Student: What is the starting design, and how does it sit on its target?

Tutor: It is a helical minibinder against methylated-DNA--protein-cysteine methyltransferase from Corynebacterium.

Target sequence: MLIDSPIGPLSLSASGTGLTGISFGGPDGPPTPLLLDAARQLADYFAGTRRLFDVPLDLPAAGFRAAAQARLAEIPYGRTVTYAELAAMSGNPRAVRAAGSACATNPLPIIRPCHRVLRSDGSLGGYRGGLDAKRWLLDHEKRMSGTGGAPAQSNRS

Starting binder: SVEEEIEELLEILEKMIKIHRKIYLEYIKIAKNEEEARKYARKYLRRLASNVKNILERIEEIIEEAQ

The two are predicted to dock like this:
Amino acid sequence: MLIDSPIGPLSLSASGTGLTGISFGGPDGPPTPLLLDAARQLADYFAGTRRLFDVPLDLPAAGFRAAAQARLAEIPYGRTVTYAELAAMSGNPRAVRAAGSACATNPLPIIRPCHRVLRSDGSLGGYRGGLDAKRWLLDHEKRMSGTGGAPAQSNRS
Amino acid sequence: SVEEEIEELLEILEKMIKIHRKIYLEYIKIAKNEEEARKYARKYLRRLASNVKNILERIEEIIEEAQ
């Protein structure tokens, strides 16, 4: 399922049980109720009314890469960590290069917020969607969290 | 700049409306009956209205802060 977004087209894919991928560009395809709910949650995120996602996920769970990718969701909205901090959060503080690889291969950008991971000097490093998209997402979260009356996360079901 | 921030929010509004329109139309197509279709329509149109309101409020805040 292909949707438009402020960072360009996003292609969403799912299994019968959960979301499996978000690509920067890629194929369109038939929508399903799960894909439509994921697209709705992304629309809420871009509008600044959603900070956390609750779409079912169908992703690998074993190994350091999967552990690091799962820990991305623990990085708070509008906040950042370094690659070294992600490695520590993922159970191996020495595995900084592997944490970088986990970000580069993250199947669910935005939902698992690898855009919130920076180099120790504050520079962006890399991003699957390109550095313009990474910068946009960081600026967006700062904009939506840094003004008075910042919205609480939507508590819709 | 103020102008750049407002232009960005207007672009977000445009893209977000396109996403919600697609979601609304597809949910209507997959609804099992008329009652389900109306329930989906109200839910997603209400979300669209809330999202539009939030973006317009952010624009108003930027204008106020620039004065």
């Amino acid at each position: 399922m292909l949707i438009d977004s402020p960072i360009g087209p996003l292609s969403l894919s799912a299994s019968g049980t959960g979301l499996t991928g978000i690509s920067f560009g890629g194929p369109d395809g038939p929508p399903t109720p799960l894909l439509l709910d994921a697209a709705r949650q992304l629309a809420d995120y871009f509008a600044g009314t959603r900070r956390l996602f609750d779409v079912p996920l169908d992703l690998p769970a074993a190994g350091f890469r999967a552990a690091a990718q799962a820990r991305l969701a623990e990085i708070p909205y509008g906040r950042t960590v370094t690659y070294a901090e992600l490695a520590a959060m993922s159970g191996n503080p020495r595995a900084v290069r592997a944490a970088g690889s986990a970000c580069a291969t993250n199947p669910l950008p935005i939902i698992r917020p690898c855009h919130r991971v920076l180099r120790s000097d504050g520079s962006l490093g890399g991003y699957r969607g390109g550095l313009d998209a990474k910068r946009w997402l960081l600026d967006h979260e700062k904009r939506m969290s840094g003004t008075g009356g910042a919205p609480a996360q939507s508590n819709r079901s | 700049s103020v102008e750049e921030e407002i232009e960005e929010l207007l672009e977000i509004l445009e893209k977000m409306i396109k996403i919600h329109r697609k979601i609304y139309l597809e949910y209507i197509k997959i609804a099992k009956n008329e009652e389900e279709a109306r329930k989906y329509a109200r839910k997603y149109l209400r979300r669209l209205a809330s999202n539009v309101k939030n973006i317009l409020e952010r624009i108003e805040e930027i204008i106020e802060e620039a004065q």

The binder's first helix runs from the target's Trp136 and Arg143, past Asp4 and Ala43, to Leu36 and Pro33. Its second helix faces the target's Arg40, Asp44, Ala47 and Thr49. All structures here, and all judgments of whether binding rises, falls or holds, come from computation rather than measurement. Each step modifies the parent sequence, meaning the best design so far.

Student: What happens with Ile12 to Gln, in the first helix?

Tutor: The modelled interface deteriorates sharply. Ile12 packs against the target's Pro6 and Trp136, whereas the Gln variant cannot be placed reliably. A polar amide probably suits these nonpolar rings poorly.

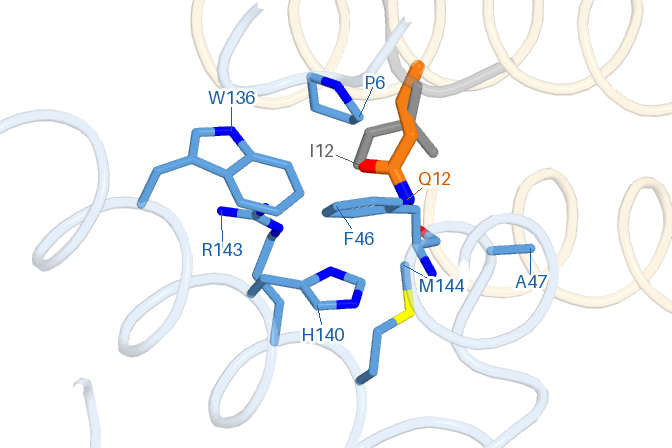
Ile12 to Gln near the target's Pro6 and Trp136, with the old side chain gray, the new one orange and target residues blue. The close-ups each come from a single predicted structure, whose polar contacts are dashed; the description keeps to bonds found in a majority of the models.

Student: And Lys18 to Asn with Asn51 to Ser, one in each helix?

Tutor: Predicted affinity is lower. Asn18 gains a hydrogen bond to the target's Asp4, which Lys only grazes. But Ser51 gives up Asn's hydrogen bonds to the target's Asp44 and Thr49 and its packing on Ala47. Ser may be too short, though neither substitution is isolated.

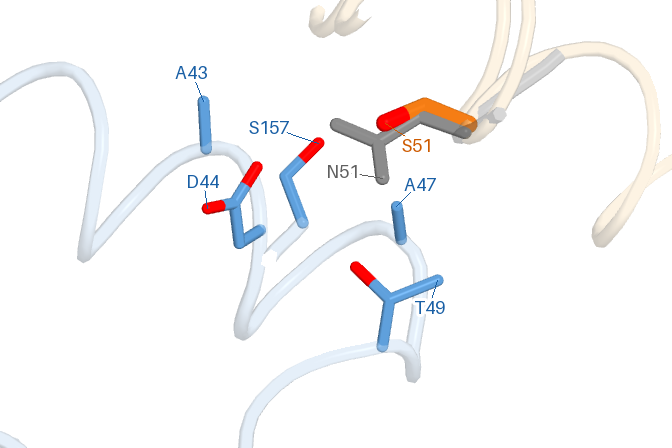
Asn51 to Ser beside the target's Asp44, Ala47 and Thr49.

Student: What about Met16 to Lys with Ile55 to Glu?

Tutor: This is a far poorer predicted binder, with no dependable pose. In the parent sequence, Met16 rests on the target's Ala43 and Ile55 on Ala47. Charges against these methyl groups are plausibly costly, but either substitution could be responsible.

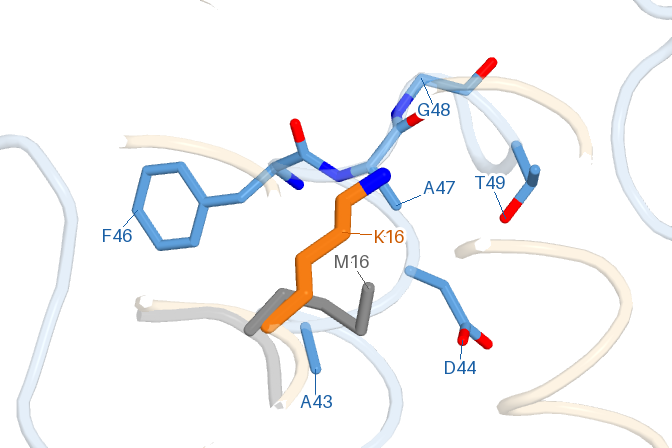
Met16 to Lys, overlaid on the earlier design's pose, near the target's Ala43 and Ala47.

Student: How does His20 to Lys fare?

Tutor: It is expected to reduce affinity. Lys keeps His's packing on the target's Ala43 and adds a salt bridge to Asp44. However, the binder's Glu8 and Lys15 lose packing on Trp136 and Asp4, so the long side chain may shift the fit elsewhere.

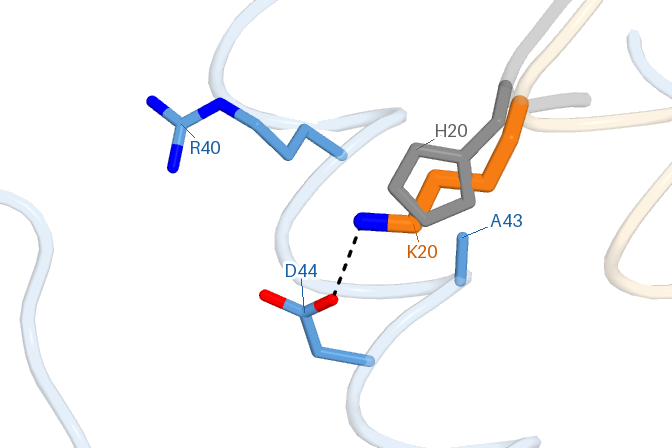
His20 to Lys beside the target's Ala43 and Asp44.

Student: And His20 to Asn?

Tutor: Predicted affinity is about the same. Asn scarcely reaches the target's Ala43, suggesting that His's packing there contributes little.

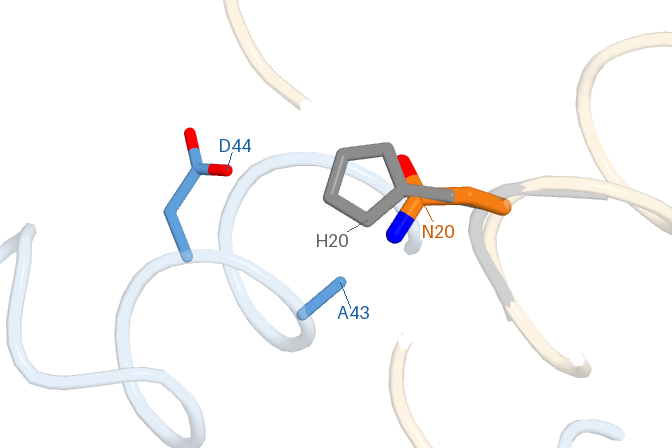
His20 to Asn near the target's Ala43 and Asp44.

Student: What does Arg58 to Lys do, in the second helix?

Tutor: The modelled interface improves, and this becomes the parent sequence. Arg hydrogen-bonds to the target's Arg143 backbone and to Thr147, while Lys packs against Met144 instead. Its slimmer chain may fit this helix end better, though the contacts alone do not explain the gain.

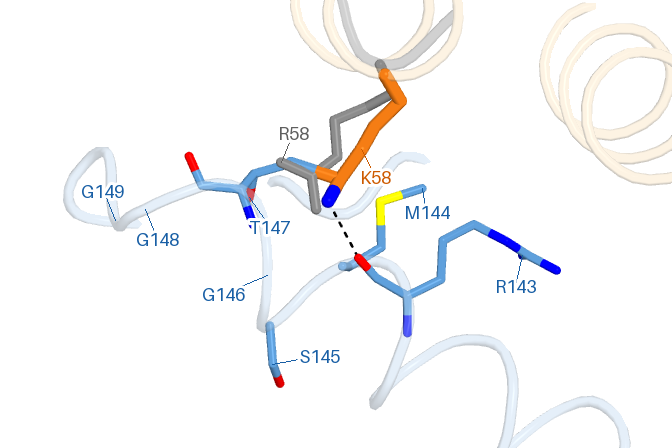
Arg58 to Lys by the target's Arg143, Met144 and Thr147.

Student: What about His20 to Ala?

Tutor: Predicted binding is essentially unchanged. Ala loses the contact with the target's Ala43 and makes no other lasting one, so the His ring appears dispensable. The parent sequence keeps His.

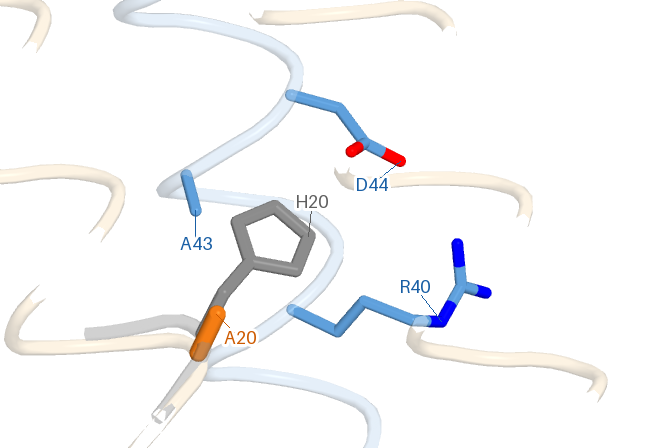
His20 to Ala near the target's Arg40, Ala43 and Asp44.

Student: And Lys15 to Arg, in the first helix?

Tutor: That gives a poorer predicted binder. Both side chains form a salt bridge with the target's Asp4 and lie against Ser5 and Pro6, but Arg loses the packing on Asp4. This loop seems sensitive to shape as well as charge.

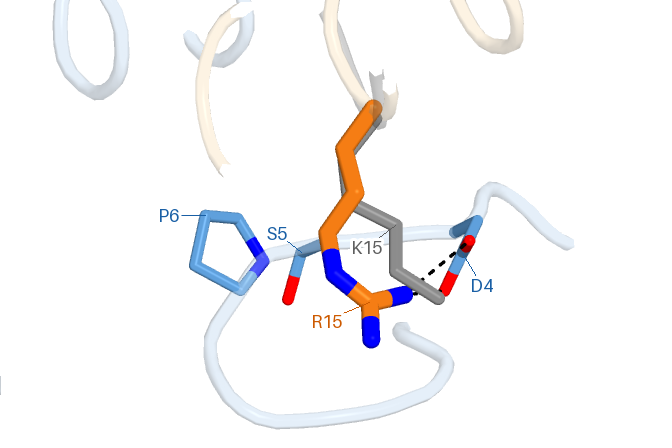
Lys15 to Arg against the target's Asp4, Ser5 and Pro6.

Student: How about Ile19 to His, a turn further along?

Tutor: Predicted affinity is much lower. Ile packs on the target's Asp4 and Ala43. His touches Ile3 and Ala43 and hydrogen-bonds to the Ala39 backbone, but the binder's Lys15 loses its salt bridge to Asp4. A flat, polar ring probably fits badly where a branched hydrocarbon sits.

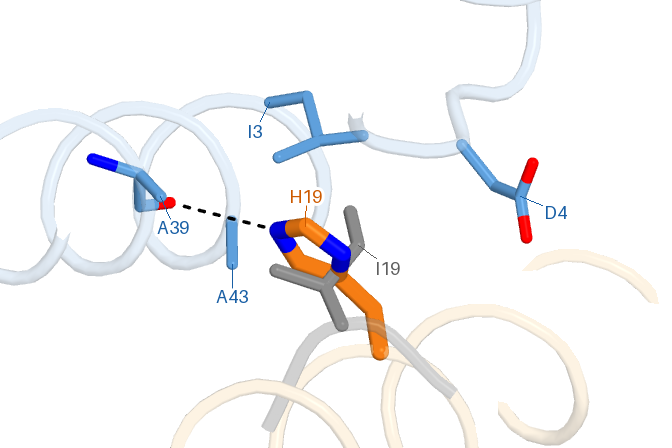
Ile19 to His among the target's Ile3, Asp4, Ala39 and Ala43.

Student: What comes of His20 to Ser with Arg47 to Thr?

Tutor: The modelled interface holds roughly level, and neither is kept. Ser20 has no stable target contact, and Thr47 gives up Arg's salt bridge to the target's Asp44 and hydrogen bond to Thr49. Those bonds may be worth little, or a new salt bridge from the binder's Glu8 to the target's Arg143 may compensate.

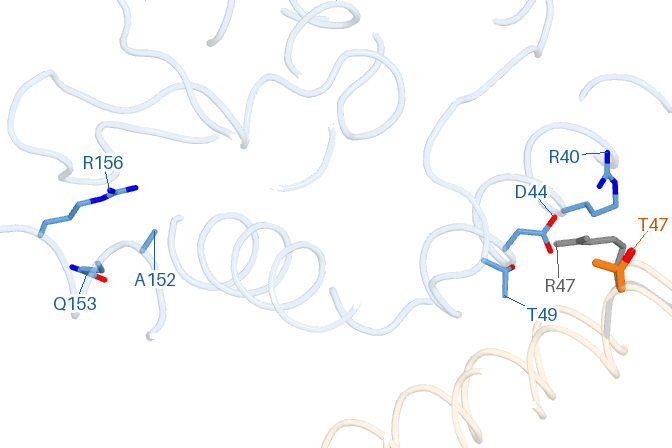
Arg47 to Thr near the target's Arg40, Asp44 and Thr49.

Student: And Arg47 to Ser with Ser50 to Lys?

Tutor: The pair is expected to enhance affinity, and both join Lys58 in the parent sequence. Ser47 replaces Arg's bonds with a hydrogen bond to the target's Asp44 and packing on Arg40. Lys50 packs on Thr49, which Ser only brushes, and the binder's Lys43 gains a salt bridge to Asp37. Moving a positive charge away from the target's Arg40 may help, but the credit cannot be divided.

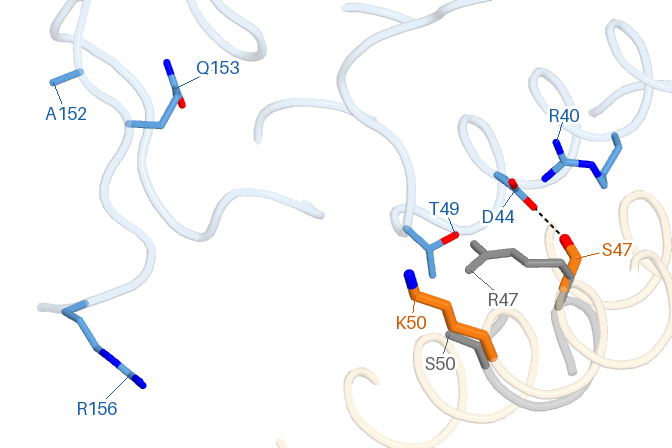
Arg47 to Ser and Ser50 to Lys by the target's Arg40, Asp44 and Thr49.

Student: What about Tyr40 to Val with Tyr44 to Trp?

Tutor: Predicted affinity hardly moves, so the parent sequence stays. Neither Tyr nor Val at binder position 40 holds a target contact. Trp44 lies on the target's Leu36 and Arg40 just as Tyr does, so either aromatic ring seems to serve.

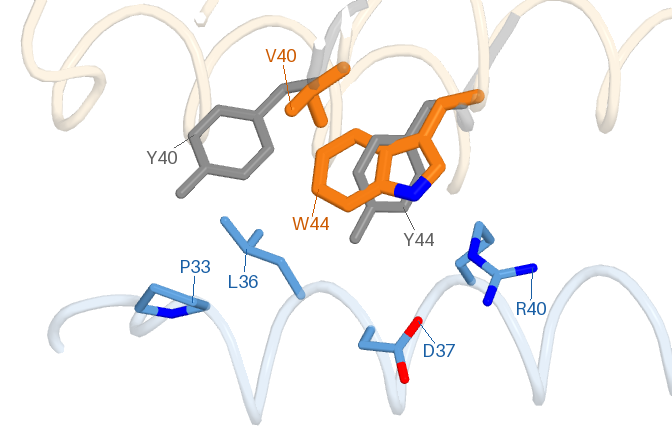
Tyr44 to Trp and Tyr40 to Val near the target's Leu36 and Arg40.

Student: And Lys22 to Gln with Tyr27 to Glu?

Tutor: This is a comparable predicted binder, and it is not carried forward. Gln22 keeps the hydrogen bond to the target's Leu2 backbone but loses the salt bridge to Asp28. Glu27 trades Tyr's contacts with Pro33 and Leu36 for a salt bridge to Arg40, while the binder's Tyr44 and Ser47 stop packing on that Arg. Gains and losses may cancel.

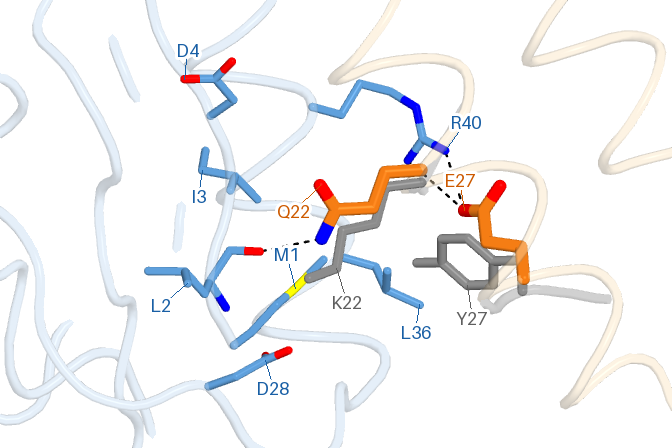
Lys22 to Gln and Tyr27 to Glu near the target's Leu2, Asp28, Leu36 and Arg40.

Student: What does Lys50 to Arg do?

Tutor: It leaves predicted affinity about level, and Lys stays. Arg exchanges packing on the target's Thr49 for a salt bridge to Asp44, but also approaches the positive Arg40. Repulsion plausibly offsets the attraction.

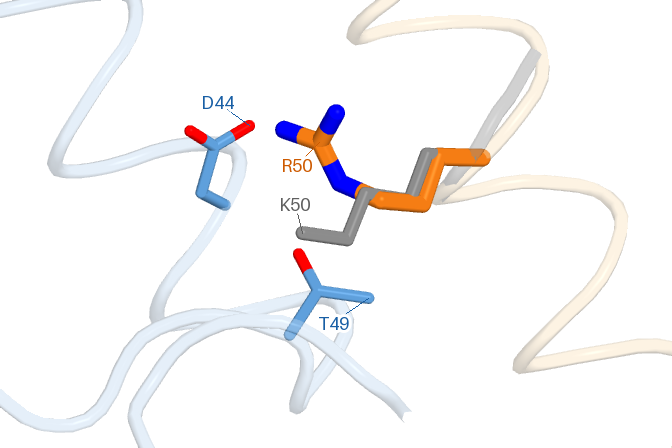
Lys50 to Arg beside the target's Asp44 and Thr49.

Student: How does Ile12 to Tyr with Ser47 to Ala fare?

Tutor: The modelled interface deteriorates greatly. Tyr12 leaves the target's Trp136 for Pro6, Phe46 and Ala47, hydrogen-bonding to the backbone of the latter two. The binder's Glu8 loses its hydrogen bond to Trp136, and Lys15 its hold on Asp4. Binder Ala47 also lacks Ser's hydrogen bond to Asp44. The bulky Tyr may displace the first helix, though both substitutions could contribute.

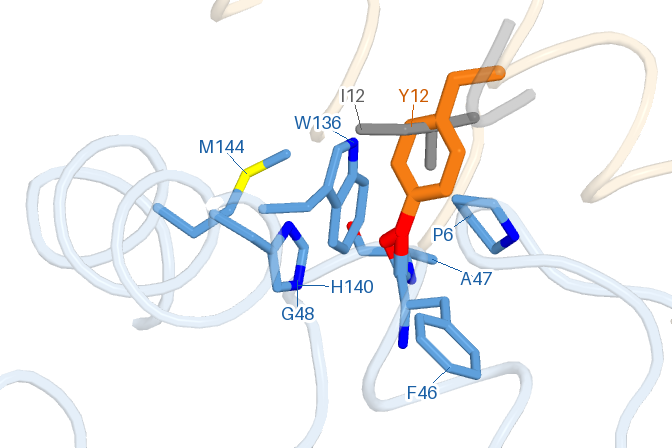
Ile12 to Tyr among the target's Pro6, Phe46, Ala47 and Trp136.

Student: And Glu8 to Tyr with Asn51 to Gln?

Tutor: Together they make a poorer predicted binder. Tyr8 keeps Glu's packing on the target's Trp136 and Arg143 and reaches Met144, but hydrogen-bonds to His140 instead of Trp136. The binder's Leu9 loses contact with Arg143. Gln51 retains Asn's hydrogen bonds but no longer packs on Asp44. Either larger side chain might disturb the fit.

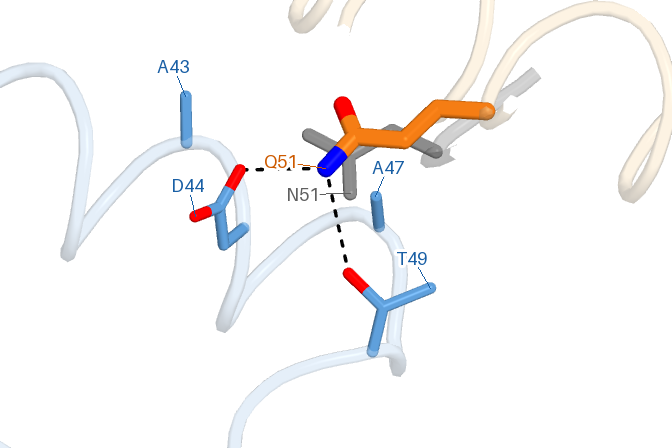
Asn51 to Gln beside the target's Asp44, Ala47 and Thr49.

Student: What about Ile19 to Arg with Lys43 to His?

Tutor: Predicted affinity is far lower, and no trustworthy pose emerges. In the parent sequence, Ile19 nestles against the target's Ile3, Asp4 and Ala43, while Lys43 pairs with Asp37. Since His alone at position 19 also does badly, Arg is the likelier cause, although His43 may contribute.

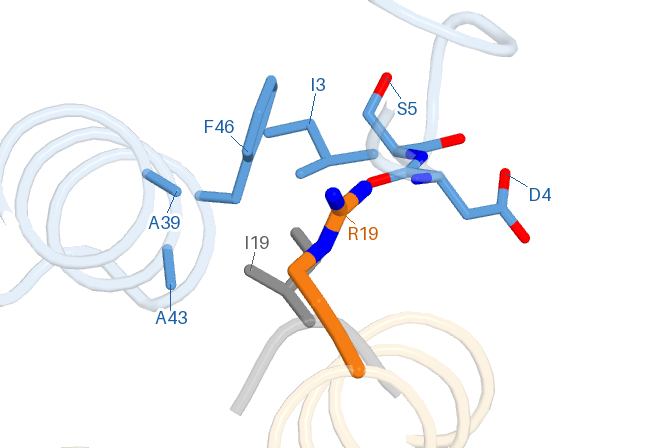
Ile19 to Arg, overlaid on the earlier design's pose, near the target's Ile3, Asp4 and Ala43.

Student: Which design comes out best overall?

Tutor: The one carrying Arg47 to Ser, Ser50 to Lys and Arg58 to Lys. It is a better predicted binder than the start, with a confidently modelled interface.

Final binder: SVEEEIEELLEILEKMIKIHRKIYLEYIKIAKNEEEARKYARKYLRSLAKNVKNILEKIEEIIEEAQ

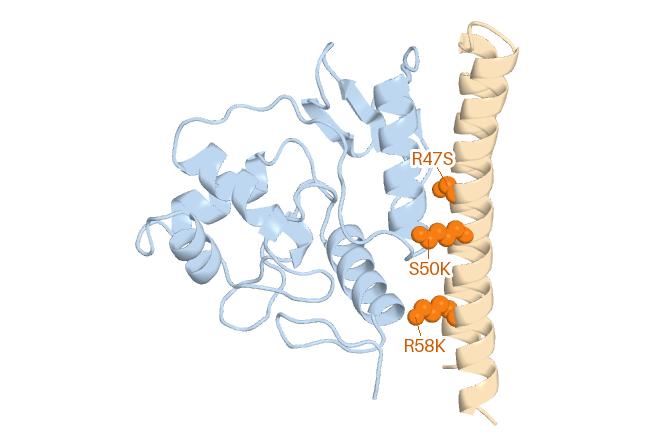
The final complex, with the target pale blue, the binder pale orange and the side chains that differ from the start as orange spheres.

Student: So what does this target want from a binder?

Tutor: The predictions favor branched, nonpolar side chains on the first helix: Ile12 against the target's Trp136, and Ile19 against Ile3, Asp4 and Ala43. They prefer Lys to Arg at binder position 15, by the target's Asp4, and at 58, by Met144.

From paired substitutions, they more tentatively favor nonpolar Met16 and Ile55 over the target's alanines, Glu8 by Trp136, Asn51 bonding to Asp44 and Thr49, and a small Ser47 together with Lys50. Binder position 20 tolerates smaller residues, and positions 22, 27, 40 and 44 accept the pairs tried.

They argue against polar or bulky replacements at 12 and 19, charges at 16 and 55 together, and Lys at 20. An added salt bridge or hydrogen bond does not ensure higher predicted affinity, especially when the first helix loses contacts with the target's Asp4 or Trp136.